# Mutational analysis of a minibinder against a YlxR domain-containing protein

The starting design was an 84-residue helical minibinder that could not be placed with confidence on its target, a YlxR domain-containing protein from Actinomycetes. Binding was never measured, and all structures and outcomes described here were computed.

Target sequence: MESVRTCVGCRSRAPRLSLLRVVVRNSELVVDPSAAFPGRGAWLHPVDGCLDLALKRRAFGRALRVDGTLDPTALRAYYENRLKNQ

Starting binder sequence: QNYYDDENTYITFMNFVLTASKMSKKEKKELRKILNKFKKTGDAKLLEKVYKLYEKYAKKAGDKELLRDAKRLKKFKEKFVANQ

The predicted pose of the binder on its target:
Amino acid sequence: MESVRTCVGCRSRAPRLSLLRVVVRNSELVVDPSAAFPGRGAWLHPVDGCLDLALKRRAFGRALRVDGTLDPTALRAYYENRLKNQ
Amino acid sequence: QNYYDDENTYITFMNFVLTASKMSKKEKKELRKILNKFKKTGDAKLLEKVYKLYEKYAKKAGDKELLRDAKRLKKFKEKFVANQ
Repeated sequence: MESVRTCVGCRSRAPRLSLLRVVVRNSELVVDPSAAFPGRGAWLHPVDGCLDLALKRRAFGRALRVDGTLDPTALRAYYENRLKNQ
Repeated sequence: QNYYDDENTYITFMNFVLTASKMSKKEKKELRKILNKFKKTGDAKLLEKVYKLYEKYAKKAGDKELLRDAKRLKKFKEKFVANQ
């Protein structure tokens, strides 16, 4: 049985394996591709459009149940570097 | 999907280093340099070096959450090795 998650950007359901797990660490958003970090994760398609929608809608604070400003720098760098070079 | 391939391992180790808020800027820079060499070479000995230094710096800082992160990093490194 394949696990399904909802992308916090586009709000579409997709297989978990097709989505990136994003977690918060010390108020920073980071990609957790190997599920190495505990806690609640947000799920996101590995495309710029979904990242942009999630940031515009401030979806990570709601999905991760955290208050305050979240720093997206590492998350944006992942999309710019890893996904462009694939 | 391979959670333990070289690219995911690099990203995971880097995230441990980048979010190590109680570790000094100089210490984090040292660890990042070694990780970038791992990214270029694939040399697993460099990951062992990063872990050993991370643990050392976590103990120096004496921070409970950083020490827990060192244990998490150790477990991840062991799984990486087991999946080679």

Each candidate was made from, and compared with, the best design at that point, called the parent sequence. Residues of the target are always identified as such; all others belong to the binder.

## Candidate 1: p.Glu7Leu

The acidic Glu7 in helix 1, which had no assignable contacts, was replaced with hydrophobic leucine. Introducing p.Glu7Leu decreased the binder's predicted affinity for the target. Neither design had a reliable pose, so contacts could not explain the difference, and the starting design remained the parent sequence.

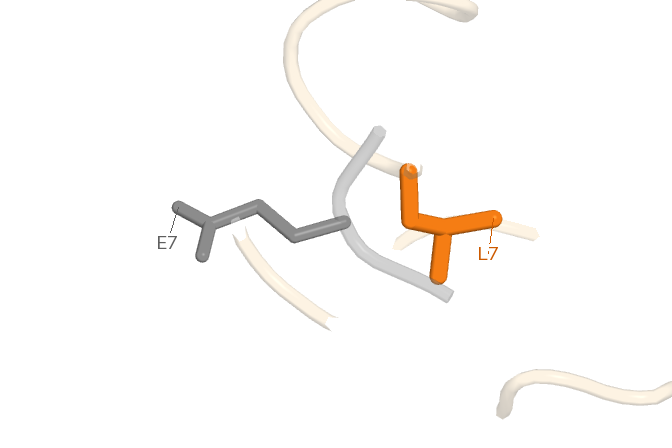
The p.Glu7Leu site with the parent overlaid on the candidate's pose, old side chain in gray and new in orange; target residues, blue elsewhere, were too distant to draw. The close-ups each come from a single predicted structure, whose polar contacts are dashed; the description keeps to bonds found in a majority of the models.

## Candidate 2: p.Phe16Leu

Phe16 in helix 1, whose partners were likewise unknown, was changed to leucine. This mutation was predicted to be detrimental to binding and was discarded. Leucine kept the position hydrophobic but removed the aromatic ring, and the binder's placement stayed uncertain.

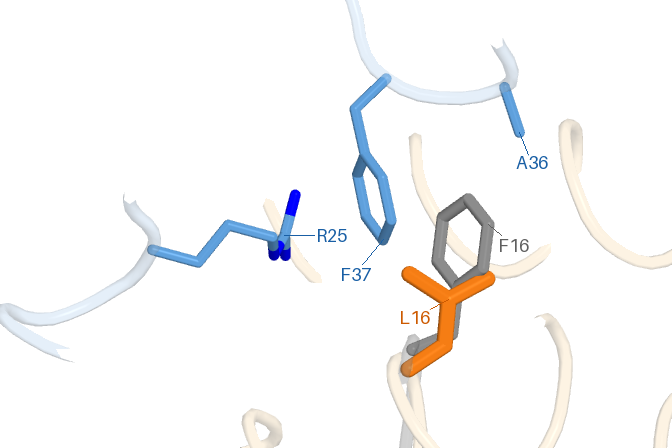
The p.Phe16Leu site with target Arg25, Ala36 and Phe37.

## Candidate 3: p.Thr12Ser

Serine replaced Thr12, a helix 1 residue without defined contacts, keeping the hydroxyl and removing a methyl group. Set against the parent sequence, the variant was a weaker predicted binder and was not kept. No dependable pose emerged to suggest why.

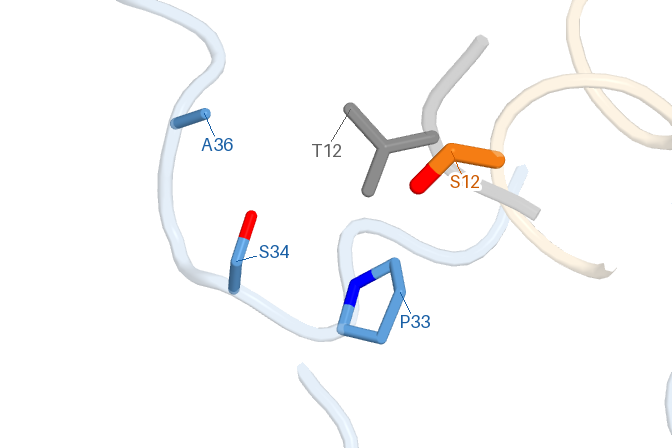
The p.Thr12Ser site with target Pro33, Ser34 and Ala36.

## Candidate 4: p.Asn8Val and p.Arg72Trp

Asn8 in helix 1 became valine and Arg72 in helix 4 became tryptophan; neither had known partners. Once both were introduced, the design became a weaker binder in the prediction. The added hydrophobic surface did not settle the pose, and the pair was dropped.

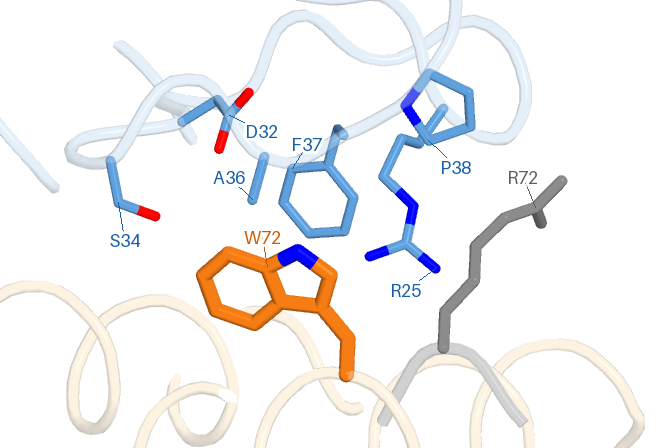
The p.Arg72Trp site with target Arg25, Asp32, Ser34, Ala36, Phe37 and Pro38.

## Candidate 5: p.Glu7Asp and p.Asn8Ala

The helix 1 neighbors Glu7 and Asn8, both lacking assignable contacts, were shortened to aspartate and alanine. With these installed, the binder was predicted to be inferior and was set aside. Its orientation remained unresolved, and the two effects could not be separated.

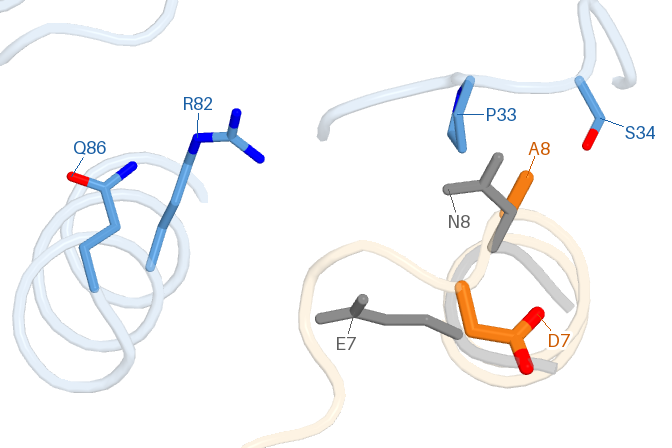
The p.Asn8Ala and p.Glu7Asp sites with target Pro33, Ser34, Arg82 and Gln86.

## Candidate 6: p.Asn8Glu and p.Arg72Glu

Asn8 and Arg72, whose surroundings were undefined, were both changed to glutamate. Introducing the pair decreased the computed affinity. The more negatively charged binder found no convincing position on the target, and the parent sequence was retained.

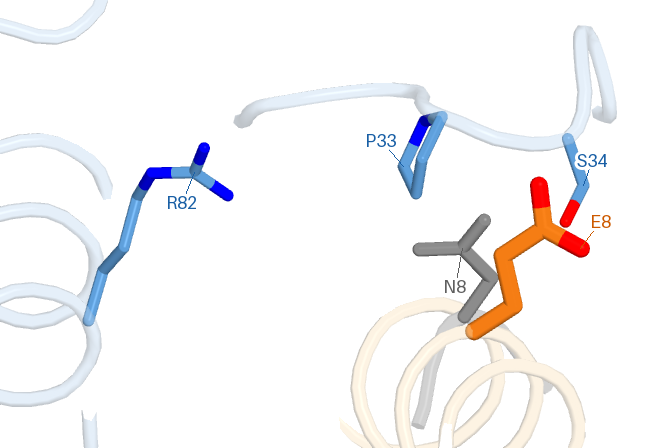
The p.Asn8Glu site with target Pro33, Ser34 and Arg82.

## Candidate 7: p.Thr12Val

Thr12, with no established partner, was replaced by valine, which has a similar shape but no hydroxyl. The mutation was predicted to be detrimental and was rejected. Since serine had also fared worse, both threonine's hydroxyl and its methyl may have mattered, although no reliable pose supported this inference.

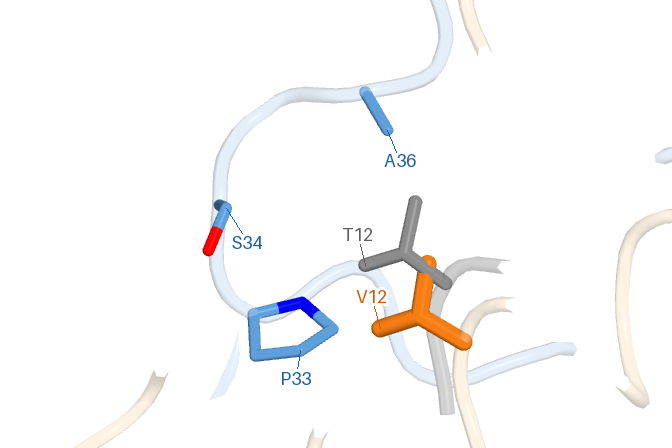
The p.Thr12Val site with target Pro33, Ser34 and Ala36.

## Candidate 8: p.Asn8Arg, p.Phe16Val and p.Ser21Pro

Arginine replaced Asn8 and valine replaced Phe16 in helix 1, while proline replaced Ser21 in the following loop. None of the original residues had defined contacts. Against the parent sequence, the variant was a weaker predicted binder and was discarded. Charge, bulk and backbone flexibility had changed together, and the uncertain pose singled out no cause.

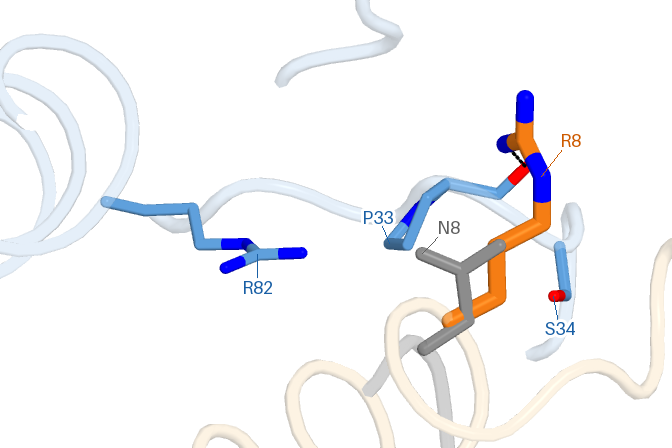
The p.Asn8Arg site with target Pro33, Ser34 and Arg82.

## Candidate 9: p.Thr19Asp

Thr19, late in helix 1 and without known partners, was changed to aspartate. Once this charge was introduced, the modelled binding became weaker. The complex was again too uncertain to interpret, and the mutation was not kept.

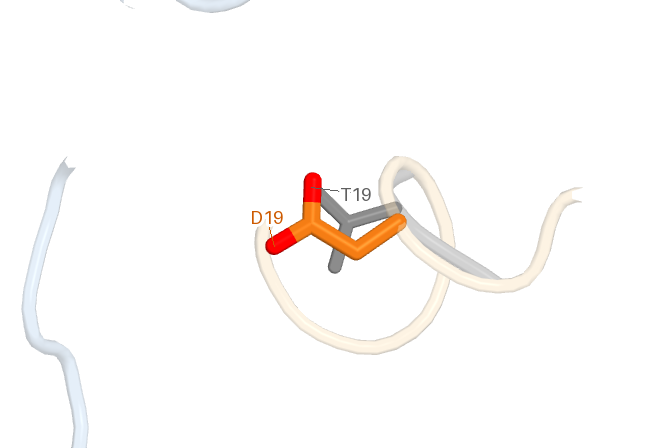
The p.Thr19Asp site with the parent overlaid on the candidate's pose and no target residue near enough to draw.

## Candidate 10: p.Leu18Arg

Leu18 in helix 1, which had no assignable contacts, was replaced with arginine. With p.Leu18Arg installed, the binder was predicted to be superior, and it became the parent sequence. It now adopted a well-defined pose in which Arg18 rested against target Ala74. Arginine can pack through its long aliphatic stem while leaving a charged tip exposed, which may have suited this site better than a purely hydrophobic side chain.

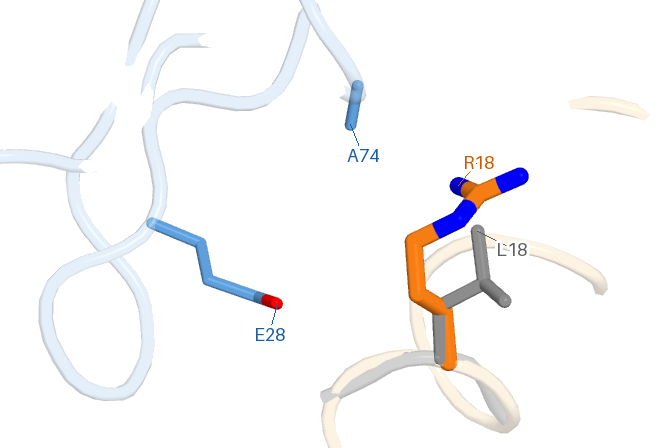
The p.Leu18Arg site with target Glu28 and Ala74.

## Candidate 11: p.Arg18Ile

Arg18, which lay against target Ala74, was changed to isoleucine. Introducing this mutation greatly decreased the predicted affinity, and the defined pose was lost. With neither leucine nor isoleucine supporting a pose, the position appeared to need arginine's reach or charge. Arg18 was retained.

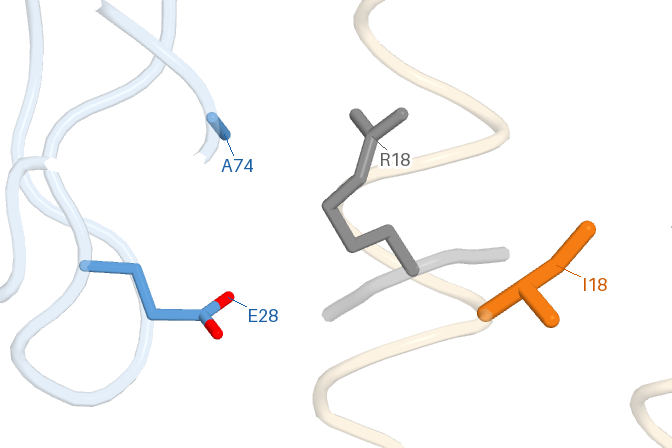
The p.Arg18Ile variant overlaid on the parent's pose, with target Glu28 and Ala74.

## Candidate 12: p.Asn8Ala and p.Glu65Gln

Asn8, in contact with target Pro33, became alanine, and Glu65 in helix 4, which only grazed target Arg25, became glutamine. The combination was predicted to be highly detrimental and was rejected. The binder could no longer be placed reliably. Reduced contact with target Pro33 was a plausible cause, but neither mutation was examined alone.

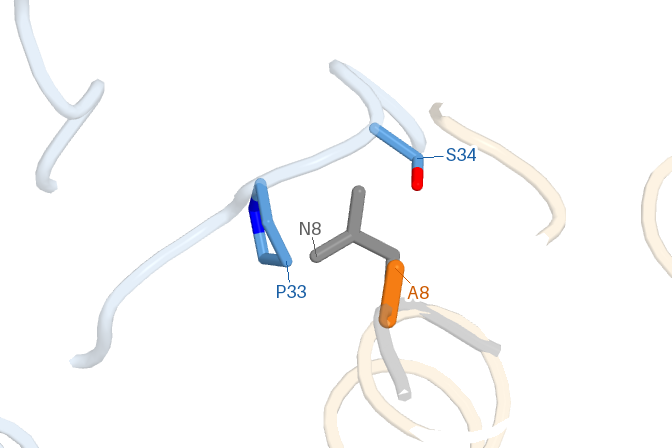
The p.Asn8Ala site with target Pro33 and Ser34.

## Candidate 13: p.Glu7Lys, p.Ile11Val and p.Arg18Leu

In helix 1, Glu7 became lysine, Ile11 became valine and Arg18 reverted to leucine. Glu7 had made no persistent contact, whereas Ile11 had touched target Pro33 and Tyr78, and Arg18 had touched target Ala74. Set against the parent sequence, the variant was a far weaker predicted binder, lacked a clear pose and was dropped. Removal of Arg18 probably contributed, given the earlier results at that position, though the other mutations may have added to the loss.

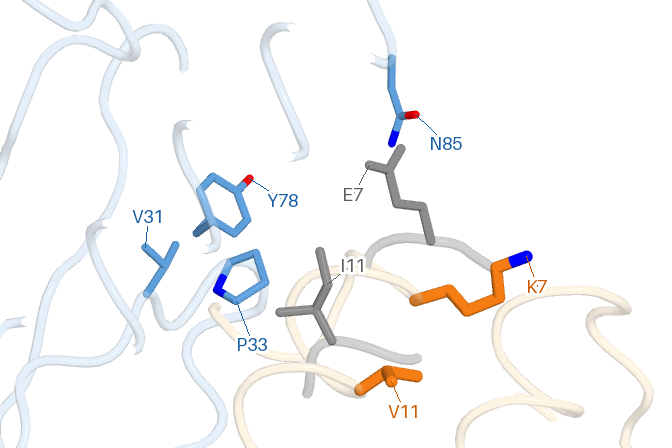
The p.Ile11Val and p.Glu7Lys sites overlaid on the parent's pose, with target Val31, Pro33, Tyr78 and Asn85.

## Candidate 14: p.Asp69Thr

Asp69 in helix 4, which formed a salt bridge with target Arg25, was replaced with threonine. Once this mutation was introduced, the design became a much weaker binder in the prediction, with no settled orientation. Neutral threonine cannot form a salt bridge, suggesting that the charge pair had helped anchor helix 4. Asp69 was kept.

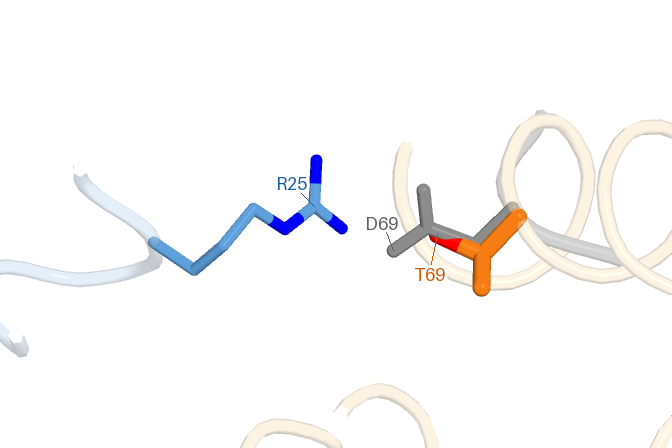
The p.Asp69Thr variant overlaid on the parent's pose, with target Arg25.

## Candidate 15: p.Leu46Tyr

Leu46 in helix 3, which made no consistent contact with the target, was changed to tyrosine. With p.Leu46Tyr installed, the binder was predicted to be superior, and the mutation joined p.Leu18Arg in the parent sequence. Tyr46 did not engage the target either, so contacts did not explain the gain. An effect on the binder's own fold was possible.

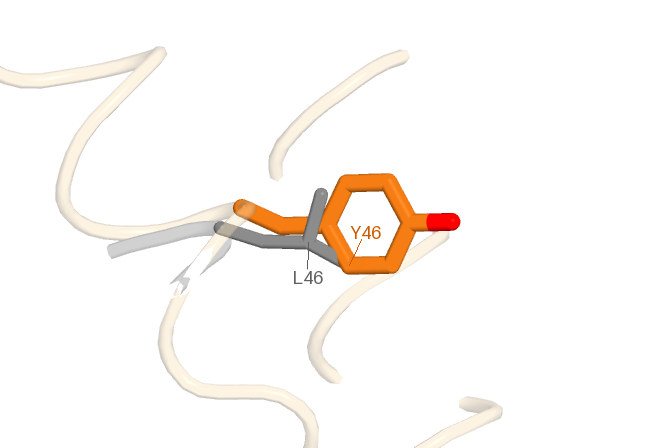
The p.Leu46Tyr site, with no target residue near enough to draw.

## Candidate 16: p.Tyr3Leu, p.Asn8Ile and p.Ser21Val

Tyr3, Asn8 and Ser21 became leucine, isoleucine and valine, respectively. Tyr3, in the N-terminal loop, had lain against target Ser34 and Ala35 and made a backbone hydrogen bond to that serine. Asn8 had contacted target Pro33, and Ser21 had brushed target Asn26. Introducing the three mutations sharply decreased the computed affinity and left the pose undefined, so none was kept. Aliphatic side chains may have fitted this target loop less well than the aromatic ring and amide they replaced, although individual effects were unresolved.

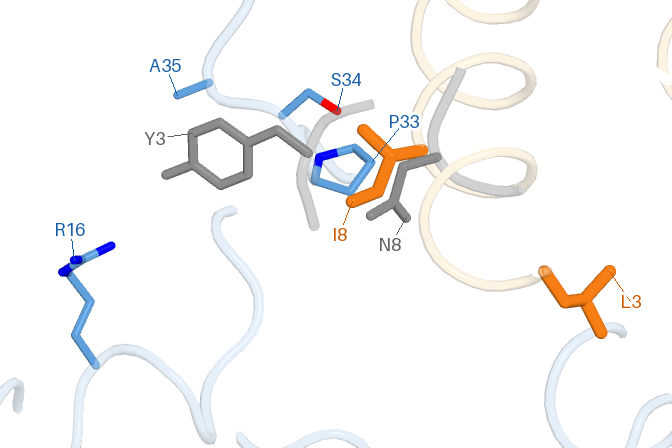
The p.Tyr3Leu and p.Asn8Ile sites overlaid on the parent's pose, with target Arg16, Pro33, Ser34 and Ala35.

## Candidate 17: p.Phe16Ile, p.Asp69Lys and p.Phe76Leu

Phe16, which rested on target Ala36 and Phe37, became isoleucine, and Asp69, the partner of target Arg25, became lysine. Phe76 in helix 4, which touched target Ser34 and Ala36, became leucine. Together these mutations were predicted to be strongly detrimental, and the candidate, which had no reliable pose, was rejected. Turning a salt bridge into a likely repulsion could have been sufficient, given the p.Asp69Thr result, but losing the aromatic rings may also have mattered.

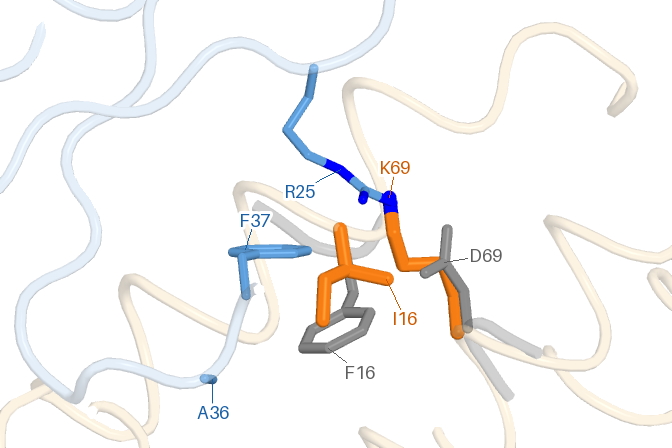
The p.Phe16Ile and p.Asp69Lys sites overlaid on the parent's pose, with target Arg25, Ala36 and Phe37.

## Candidate 18: p.Arg72Ala and p.Lys75Arg

In helix 4, Arg72 became alanine and Lys75 became arginine. Arg72 had contacted target Pro38 while holding its positive charge near target Arg25; Lys75 had no lasting target contact. Set against the parent sequence, the variant was a far stronger predicted binder, and both mutations were carried forward.

Ala72 still touched target Pro38, and Arg75 made no regular contact. Elsewhere, Gln1 gained a backbone-to-backbone hydrogen bond with target Leu17, Tyr3 met the same leucine, and Thr12 settled against target Ser34, while Ile11 lost contact with target Tyr78. Relief of repulsion from target Arg25 was a likely explanation, although p.Arg72Ala was not isolated. Tryptophan and glutamate had also removed this positive charge, without benefit, but they were larger, were paired with Asn8 mutations and were tried before the binder had a defined pose.

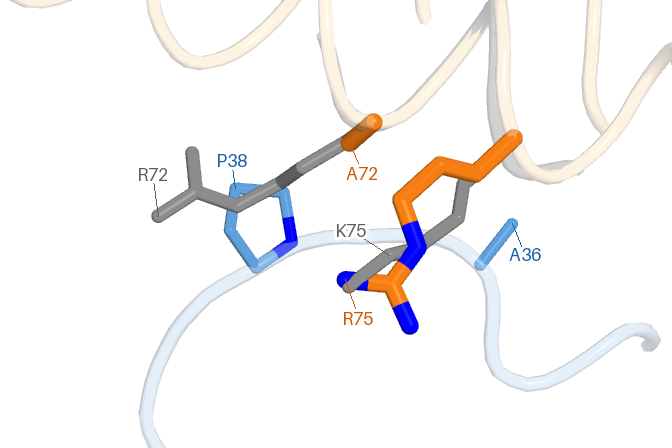
The p.Arg72Ala and p.Lys75Arg sites with target Ala36 and Pro38, the parent overlaid on the candidate's pose.

## Candidate 19: p.Glu65Gln, p.Phe76Leu and p.Lys77Arg

Glu65, Phe76 and Lys77 in helix 4 became glutamine, leucine and arginine, respectively. In this parent sequence only Phe76 had steadily touched the target, at target Ser34 and Ala36. Once the three mutations were introduced, the design became a tighter predicted binder, and all were retained.

Gln65 lay against target Arg25, Leu76 preserved the contacts of the phenylalanine, and Arg77 had no consistent partner. Tyr3 gained a hydrogen bond to the backbone of target Arg16, while target Ser34 gained packing from Tyr4 and a backbone hydrogen bond from Asn8. Arg68 no longer sat close to the like charge of target Arg25. These adjustments may have produced the gain, but no single mutation could be credited. Both p.Glu65Gln and p.Phe76Leu had appeared in much poorer candidates, suggesting that the accompanying mutations or the different parent sequences accounted for those losses.

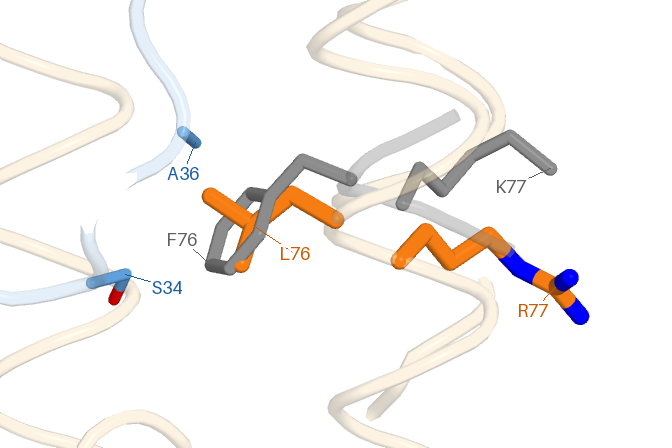
The p.Phe76Leu and p.Lys77Arg sites with target Ser34 and Ala36.

## The final design and the target's preferences

Candidate 19 was the best design overall, with a confidently modelled interface and far better predicted binding than the starting design. It carried p.Leu18Arg, p.Leu46Tyr, p.Glu65Gln, p.Arg72Ala, p.Lys75Arg, p.Phe76Leu and p.Lys77Arg.

Final binder sequence: QNYYDDENTYITFMNFVRTASKMSKKEKKELRKILNKFKKTGDAKYLEKVYKLYEKYAKKAGDKQLLRDAKALKRLREKFVANQ

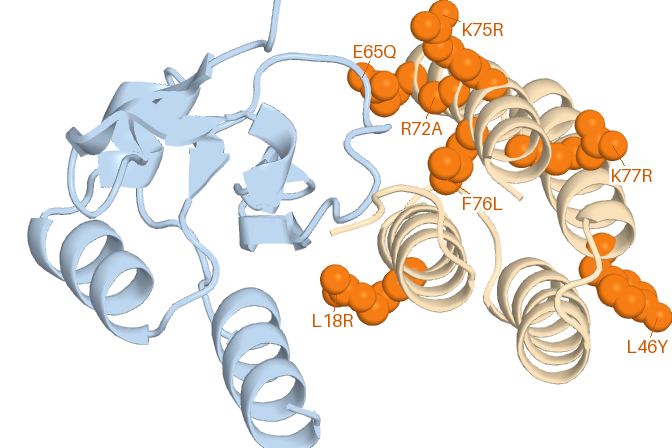
The whole final complex, with the target in pale blue, the binder in pale orange and side chains that differ from the starting design as orange spheres.

The predictions favored a binder that covered the target loop from Pro33 to Pro38 with its N-terminal loop and helices 1 and 4. Aromatic and hydrophobic side chains supplied much of the packing: Tyr3 against target Leu17, Ser34 and Ala35; Ile11 against target Pro33 and, once again, Tyr78; and Phe16 against target Ala36, Phe37 and Pro38. Leucine sufficed at position 76.

Small polar residues supplied hydrogen bonds. In the final model, Asn8 bonded to target Ser34 and Arg82, Thr12 to target Ser34, Asn15 to the backbone of target Val31, and Ser21 and the Thr19 backbone to target Asn26. Every candidate that altered Asn8, Thr12, Phe16 or Thr19 fared worse, although Asn8 was never mutated alone and many of these comparisons lacked a reliable pose.

The clearest predicted preferences were for arginine at position 18, which formed a salt bridge with target Glu28 in the final model, and aspartate at position 69, paired with target Arg25. Near that target arginine, combined mutations also favored neutral residues, alanine at 72 and glutamine at 65. Tyrosine was preferred at 46 for reasons the interface did not reveal. The predictions argued against aliphatic residues at 18, against removing the negative charge at 69 and, more tentatively, against placing positive charge beside target Arg25.